The target is a bacterial DUF1161 domain-containing protein: MKKFILAVGLLSLAGSALAAGKPCEELKAEIAAKLDAKGVSGYSLEIVDKGAAAGGKIVGKCEGGAKVIVYKK

The starting antibody Fv (chains H: and L:, each numbered sequentially; target residues carry no prefix): VH: QVQLVQSGAEVKKPGSSVKVSCKASGGTSYISEISWVRQAPGQGLEYLGWIISSLDEKKYNEKFKGRVTITADKSTSTAYMELSSLRSEDTAVYYCAREDLVSESSSKDKMYWGQGTMVTVSS VL: DVVMTQSPLSLPVTLGQPASISCRSSQSLVDSGGNIWLYWFQQRPGQSPRRLIYKGSNRDSGVPDRFSGSGSGTDFTLKISRVEAEDVGVYYCMQGIQVPYTFGQGTKLEIK

Predicted complex (target, then binder):
Amino acid sequence: MKKFILAVGLLSLAGSALAAGKPCEELKAEIAAKLDAKGVSGYSLEIVDKGAAAGGKIVGKCEGGAKVIVYKK
Amino acid sequence: QVQLVQSGAEVKKPGSSVKVSCKASGGTSYISEISWVRQAPGQGLEYLGWIISSLDEKKYNEKFKGRVTITADKSTSTAYMELSSLRSEDTAVYYCAREDLVSESSSKDKMYWGQGTMVTVSS
Amino acid sequence: DVVMTQSPLSLPVTLGQPASISCRSSQSLVDSGGNIWLYWFQQRPGQSPRRLIYKGSNRDSGVPDRFSGSGSGTDFTLKISRVEAEDVGVYYCMQGIQVPYTFGQGTKLEIK
């Protein structure tokens, strides 16, 4: 069942959003901008579910920890 | 809370090399940068280079052209800066600084600095 | 290299009064995504530098709110709303848009 959607919406309508963290596309863009400003090139960034990363290096956590961003070069 | 502790002061002769260490304790981050900055007596700040050891990436200020080498040992959380072919103009306090490059939230960032290492180059 | 120019280089201020430091860069510090790569540092006498402001206007954790950064493009300002005795020191701007990162000459703030 859809847990957490109902009566509460009001006071905690965004209650869960306050802990959700940054959207993954926003975090990915932020990481890319910082690496570009440092002159790092020839890499890729991929958004994957937490625990599903195979290879690469985790460089960020987003959407409340549900997903991670993986750096590969 | 991150703390950066640098190796002690050194007195060197021209033509020799110096290697300054910067040990980090505390803090967690997926990626962080260690930068090296120097300050000659009575002068401003001058950037030497940076390393992000977790990504195997580094860059140097071209002014130093092969005289500076920045490395890190992940197992000891220690970064190093080695400056070779020392000249009297290299007399300065050398600082390491750490910045965690990414936050999953909009919380405020923080940059940490070592206490500085005085390197004196004299005949 | 990007040249960073500060003014004034010496800034005597009466305790409790505001202070303002200007920093100008030889090229835009705003990237194609709208990010501002301008930083402010404070160095108290005998101490290591301390970052005050990152990305033009964001205070580092623990920096009092009397410090504020503003500006875009090539023209930037650090303001201290009410100078306190502990604010004595040298202030540096720095660009982080391209390597090598470069600092302004520094502004020495003193209580007069």
């Amino acid at each position: 069942m859809k847990k957490f959607i109902l009566a509460v919406g009001l006071l905690s309508l965004a209650g869960s959003a306050l802990a959700a963290g940054k959207p993954c596309e926003e975090l990915k863009a932020e990481i890319a901008a910082k690496l570009d400003a440092k002159g790092v090139s020839g890499y890729s960034l991929e958004i994957v579910d937490k625990g599903a990363a195979a290879g690469g290096k985790i460089v960020g956590k987003c959407e409340g920890g549900a997903k991670v961003i993986v750096y590969k070069k | 809370q991150v703390q950066l502790v640098q190796s002690g002061a050194e007195v060197k002769k021209p033509g020799s090399s110096v290697k300054v260490s910067c040990k980090a304790s505390g803090g967690t981050s997926y990626i962080s940068e260690i930068s090296w900055v120097r300050q000659a007596p009575g002068q401003g700040l001058e950037y030497l280079g940076w390393i992000i050891s977790s990504l195997d990436e580094k860059k140097y200020n071209e002014k130093f052209k092969g005289r500076v080498t920045i490395t890190a040992d992940k197992s000891t959380s220690t970064a190093y800066m080695e400056l070779s072919s020392l000249r009297s103009e290299d007399t300065a306090v050398y600082y390491c600084a750490r910045e965690d490059l990414v936050s999953e939230s909009s919380s405020k960032d923080k940059m940490y600095w070592g206490q500085g290492t005085m390197v004196t180059v004299s005949s | 290299d990007v040249v960073m120019t500060q003014s004034p280089l010496s800034l005597p201020v009466t305790l409790g009064q505001p202070a303002s430091i200007s920093c100008r860069s030889s090229q835009s510090l705003v990237d194609s995504g709208g990010n501002i790569w301008l930083y402010w540092f404070q160095q108290r006498p005998g101490q290591s530098p301390r970052r005050l402001i990152y990305k033009g206007s964001n205070r580092d954790s623990g920096v009092p709110d009397r410090f504020s950064g503003s500006g875009s493009g090539t023209d930037f300002t650090l303001k201290i709303s009410r100078v306190e005795a502990e604010d004595v020191g040298v202030y540096y701007c720095m660009q982080g848009i391209q390597v090598p990162y470069t600092f302004g000459q520094g502004t020495k703030l003193e209580i007069k």

All structures and outcomes described here were predicted by computation rather than measured.

## Design 1: H:K59W/L:I97F

The bottom line on H:K59W/L:I97F was that predicted binding stayed about the same. In CDR-H2, H:K59 had rested against G39 and hydrogen-bonded to its backbone, whereas tryptophan found no lasting contact. L:F97 only grazed A37, as the isoleucine had. The G39 contact therefore seemed dispensable here, and the start remained the running best.

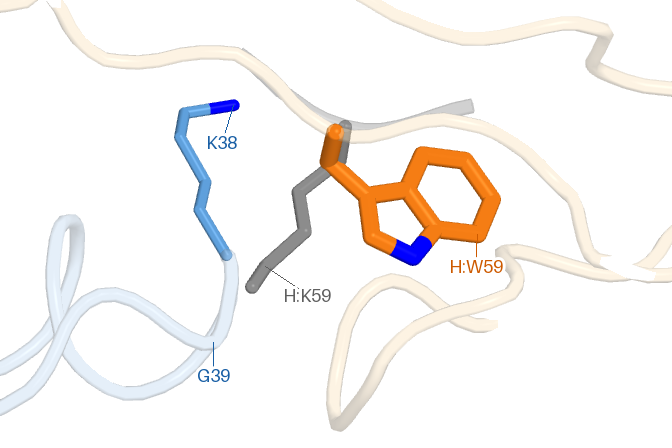
H:K59W near target K38 and G39, with the old side chain in gray, the new one in orange and target residues in blue. These views use one predicted model apiece and draw its polar contacts as dashes; some don't hold up in repeat predictions, and the text doesn't count them.

## Design 2: H:E57Q/H:V102P/L:W37F

For H:E57Q/H:V102P/L:W37F, computed binding was essentially unchanged relative to the running best. H:Q57 still touched V40 but lost the glutamate's hydrogen bond to Y71 and salt bridge to K73. L:F37 reached only A37, where tryptophan had also covered A33 and K34. Proline at H:102 kept I31 and exchanged L27 for E30 and K34, while H:E99 gained a salt bridge to K34. Gains may have offset losses, and nothing was carried forward.

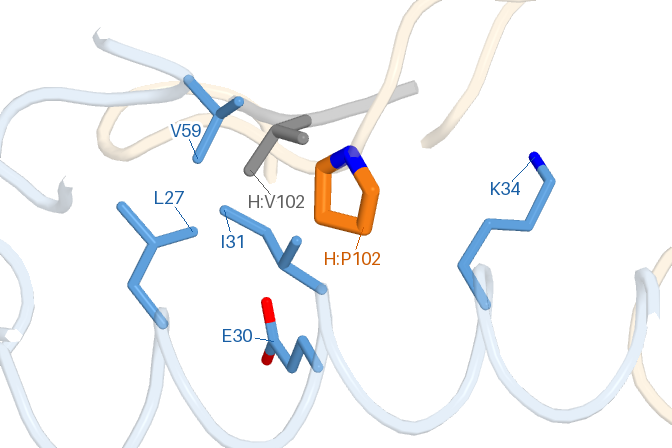
H:V102P among target L27, E30, I31, K34 and V59.

## Design 3: H:E57V/L:V99S/L:Y101D

The model said H:E57V/L:V99S/L:Y101D weakened the interface. Valine at H:57 kept V40 but had no polar group for Y71 or K73. Serine at L:99 gave up valine's packing against K38, a residue L:D101 only brushed. Either loss could have contributed, and the changes were dropped.

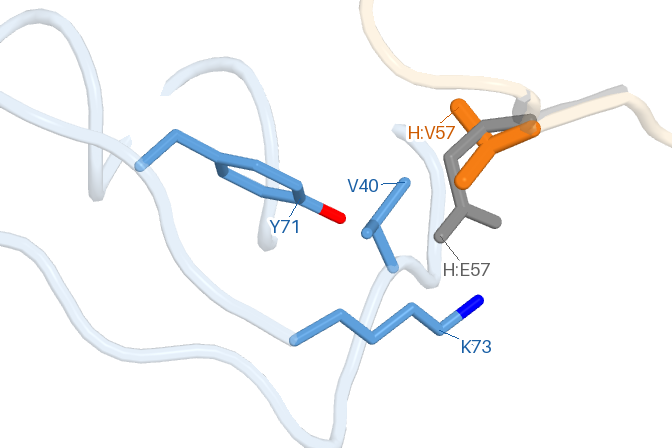
H:E57V beside target V40, Y71 and K73.

## Design 4: H:S54G/H:V102L/L:V99S

Given H:S54G/H:V102L/L:V99S, the variant was expected to fall short of the running best in binding. H:L102 met L27 and I31 just as valine had. However, H:54 lost its backbone hydrogen bond to K57, H:D56 lost its salt bridge to the same lysine, and L:S99 again left K38. A flexible glycine may have loosened CDR-H2. The start stayed ahead.

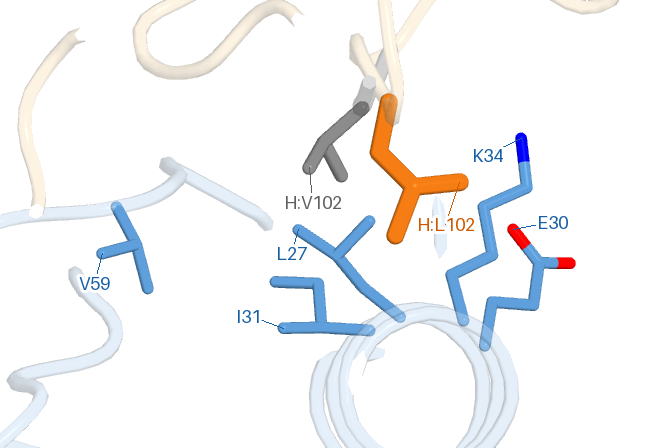
H:V102L among target L27, E30, I31, K34 and V59.

## Design 5: H:E104T/L:Y101D

The verdict on H:E104T/L:Y101D was improved predicted binding. The contacts do not readily explain it: H:104 lost its packing and salt bridge with K61, and neither new residue held steadily to the target. Next door, H:S103 gained a backbone hydrogen bond to E30, so CDR-H3 may have settled differently. Both changes entered the running best.

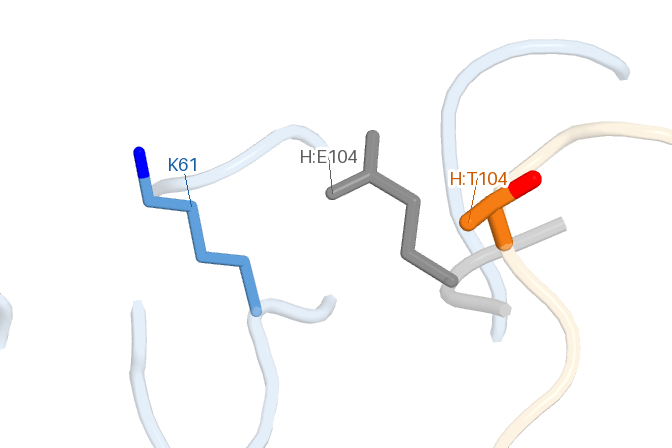
H:E104T near target K61.

## Design 6: H:K59W/L:W37Y/L:I97F

With H:K59W/L:W37Y/L:I97F, modelled binding was greatly weakened relative to the running best. Tyrosine at L:37 kept A37 but left A33 and K34 uncovered, and H:W59 again lost G39. The other two changes had been tolerated in design 1, which casts suspicion on L:W37Y. Still, the background now differed, and design 2 had accommodated a smaller ring there. None was kept.

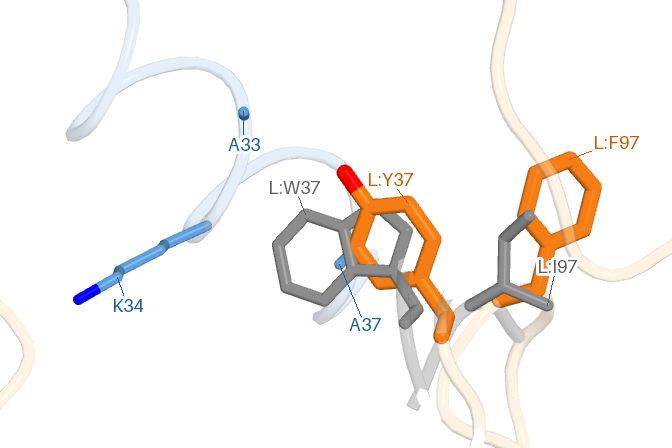
L:W37Y/L:I97F with target A33, K34 and A37.

## Design 7: H:E33V/H:D109E

According to the model, H:E33V/H:D109E strengthened the interface. H:V33 still lay against K38 without the old salt bridge, and H:E99 formed one with that lysine instead. At H:109, aspartate had made no steady contact, but glutamate paired with K34 despite coming close to the negatively charged E30. Its extra methylene probably supplied the reach. This became the running best.

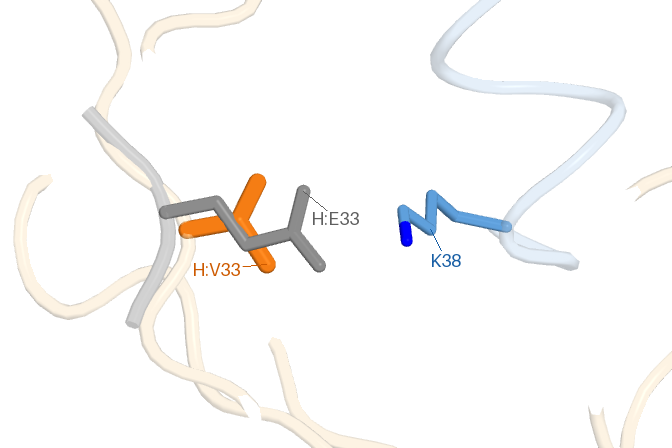
H:E33V beside target K38.

## Design 8: H:S35V/L:G96D

The H:S35V/L:G96D variant was expected to bind far less well than the running best. Contacts offer little explanation, since neither residue at H:35 engaged the target and L:D96 only skimmed A37 and K38. Both changes enlarged small residues and may have crowded the antibody's own loops. Both were discarded.

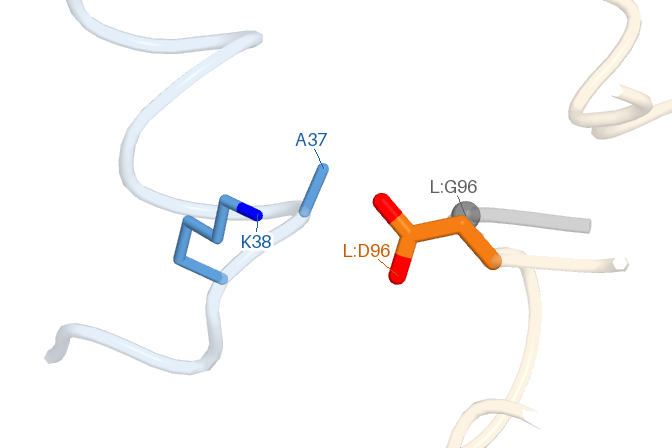
L:G96D near target A37 and K38.

## Design 9: H:I31P/H:V102P/H:T104S

The upshot of H:I31P/H:V102P/H:T104S was better predicted binding. Where threonine had no lasting contact, H:S104 made a backbone-to-backbone hydrogen bond with K22, bonded to the K61 backbone and sat against C62. Proline at H:102 added E30 and K34 to the existing contact with target I31, while H:P31 preserved the V59 contact. A stiffer CDR-H3 may have helped position the small serine. All three changes were carried forward.

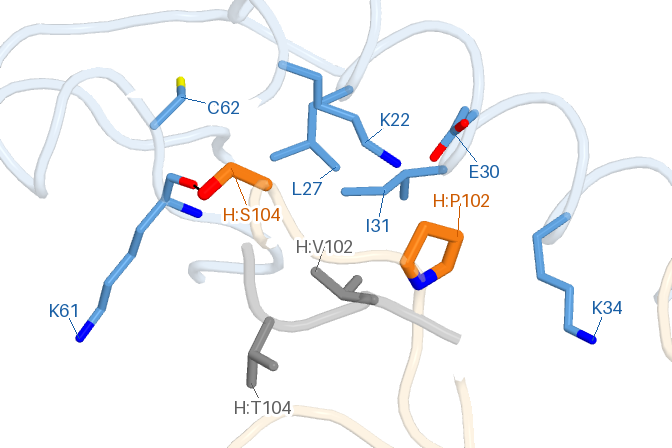
H:V102P/H:T104S with target K22, L27, E30, I31, K34, K61 and C62.

## Design 10: H:W50Q/H:S104W

For H:W50Q/H:S104W, the prediction was weaker binding than the running best. H:Q50 retained the hydrogen bond and packing at K38 but lost V40, which the broad indole had covered. H:W104 lay against K61 and C62 and bonded to the K61 backbone, yet both it and H:S103 lost their hydrogen bonds to K22. Its bulk may have displaced the loop. Neither change was retained.

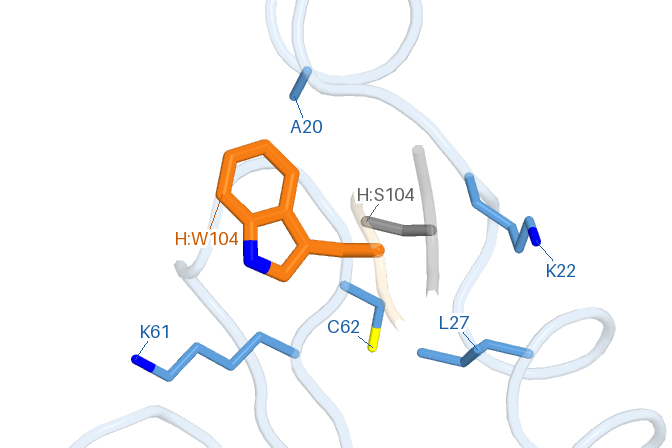
H:S104W among target A20, K22, L27, K61 and C62.

## Design 11: H:S104G/L:N35G/L:G96V

The model indicated that H:S104G/L:N35G/L:G96V weakened the interface. Glycine at H:104 lost both of serine's hydrogen bonds and its C62 contact, merely brushing L27 and K61. The light-chain positions had little contact before or after. That points toward H:104, although altered light-chain loop shapes could also have mattered. The running best stood.

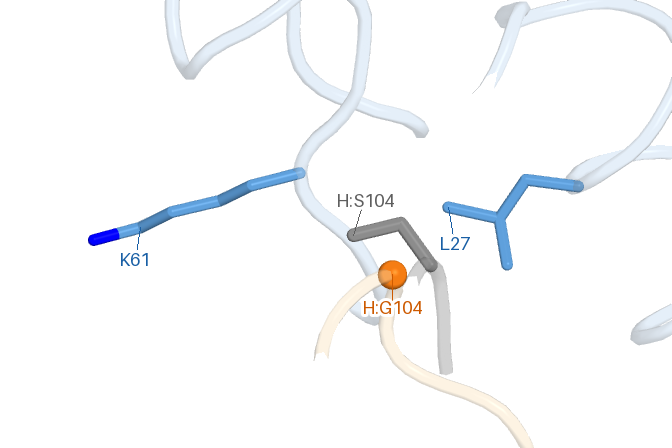
H:S104G near target L27 and K61, with the old binder overlaid on the new pose.

## Design 12: H:E99Q/L:W37P

With H:E99Q/L:W37P, binding was expected to trail the running best. The salt bridge from H:99 to K34 became a hydrogen bond, and proline at L:37 lost all of tryptophan's packing on A33, K34 and A37. Both changes affected the same target helix, so their shares cannot be separated. They were set aside.

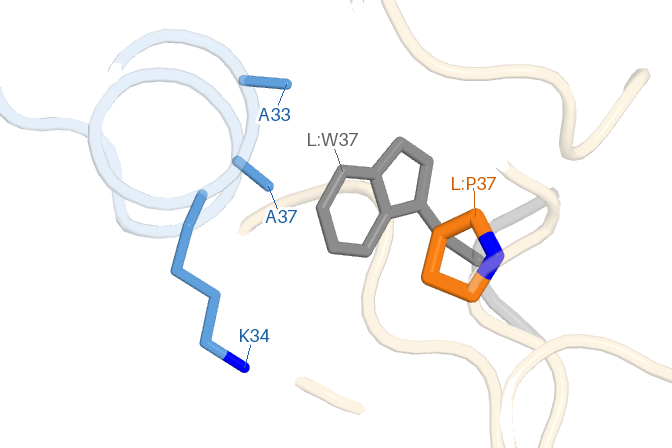
L:W37P with target A33, K34 and A37.

## Design 13: H:Y30F/H:P31I/H:S105P

The bottom line on H:Y30F/H:P31I/H:S105P was improved computed binding. In the running best, H:Y30 had only grazed V59 and G60, whereas phenylalanine lay along the strand from I58 to K61. H:31 returned to isoleucine and still touched V59. H:P105 nestled against K22, L27 and C62, where serine had hardly reached K22. Broader nonpolar packing is a plausible reason, and this became the running best.

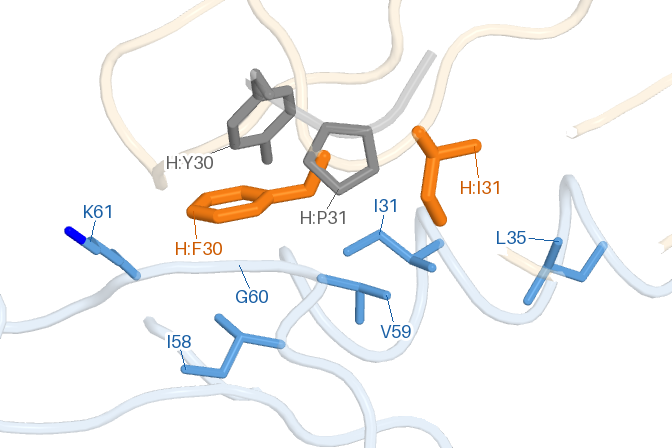
H:Y30F/H:P31I with target I31, L35 and I58 through K61.

## Design 14: H:W50E/L:W37Q/L:Q98L

For H:W50E/L:W37Q/L:Q98L, predicted binding fell far below the running best. H:E50 scarcely touched K38, losing the backbone hydrogen bond and the V40 contact. L:Q37 held only A37, and L:L98 made no steady contact. Polar side chains apparently could not replace the two broad rings, even with an acid near a lysine. The changes were dropped.

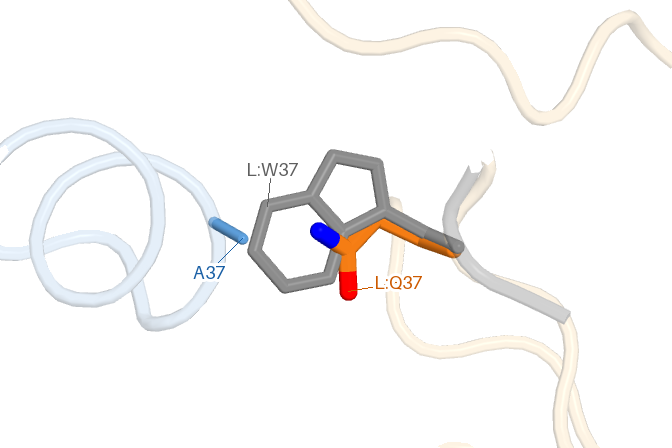
L:W37Q beside target A37, with the old binder overlaid on the new pose.

## Design 15: H:E57W/H:P102W/L:N35V

The model said H:E57W/H:P102W/L:N35V severely weakened the interface. The antibody could not be placed reliably on the target, so the new contacts are unknown. Previously, H:E57 had engaged V40, Y71 and K73, and H:P102 had rested on E30. Two tryptophans may have been too bulky, though that is a guess. Nothing was carried forward.

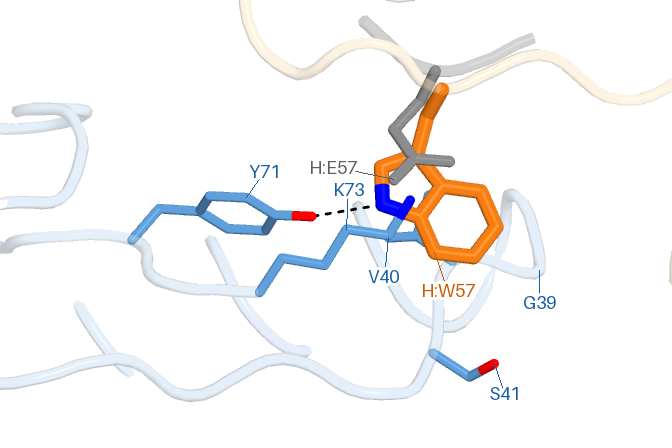
H:E57W with target G39, V40, S41, Y71 and K73.

## What the predictions favor

Design 13 was the overall best, with far better predicted binding than the start. It carried H:Y30F/H:E33V/H:V102P/H:E104S/H:S105P/H:D109E/L:Y101D.

Its sequence: VH: QVQLVQSGAEVKKPGSSVKVSCKASGGTSFISVISWVRQAPGQGLEYLGWIISSLDEKKYNEKFKGRVTITADKSTSTAYMELSSLRSEDTAVYYCAREDLPSSPSSKEKMYWGQGTMVTVSS VL: DVVMTQSPLSLPVTLGQPASISCRSSQSLVDSGGNIWLYWFQQRPGQSPRRLIYKGSNRDSGVPDRFSGSGSGTDFTLKISRVEAEDVGVYYCMQGIQVPDTFGQGTKLEIK

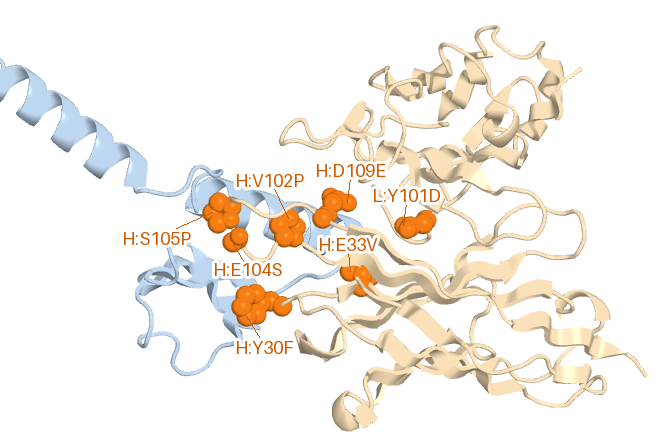
The final complex, with the target in pale blue, the binder in pale orange and side chains that differ from the start as orange spheres.

Along the target's A33 to V40 stretch, the predictions favor broad aromatic surfaces supported by acids. L:W37 and H:W50 supplied the packing, H:E99 paired with K34 and K38, and L:D101 also paired with K38. Two more acids, H:D56 and H:E57, met K57 and K73 respectively.

The I58 to K61 strand suited hydrophobic side chains at H:30 and H:31. In CDR-H3, the favored combination was compact and rigid, with prolines at H:102 and H:105 and serine at H:104.

Because changes came in groups, individual warnings are tentative. The predictions argue against replacing either tryptophan, putting serine in place of L:V99, enlarging L:G96, or introducing bulky rings at H:57, H:102 or H:104. Although this surface is rich in lysine, two improved designs each gave up a salt-bridging glutamate, so placement and packing appear to matter more than simply adding negative charge.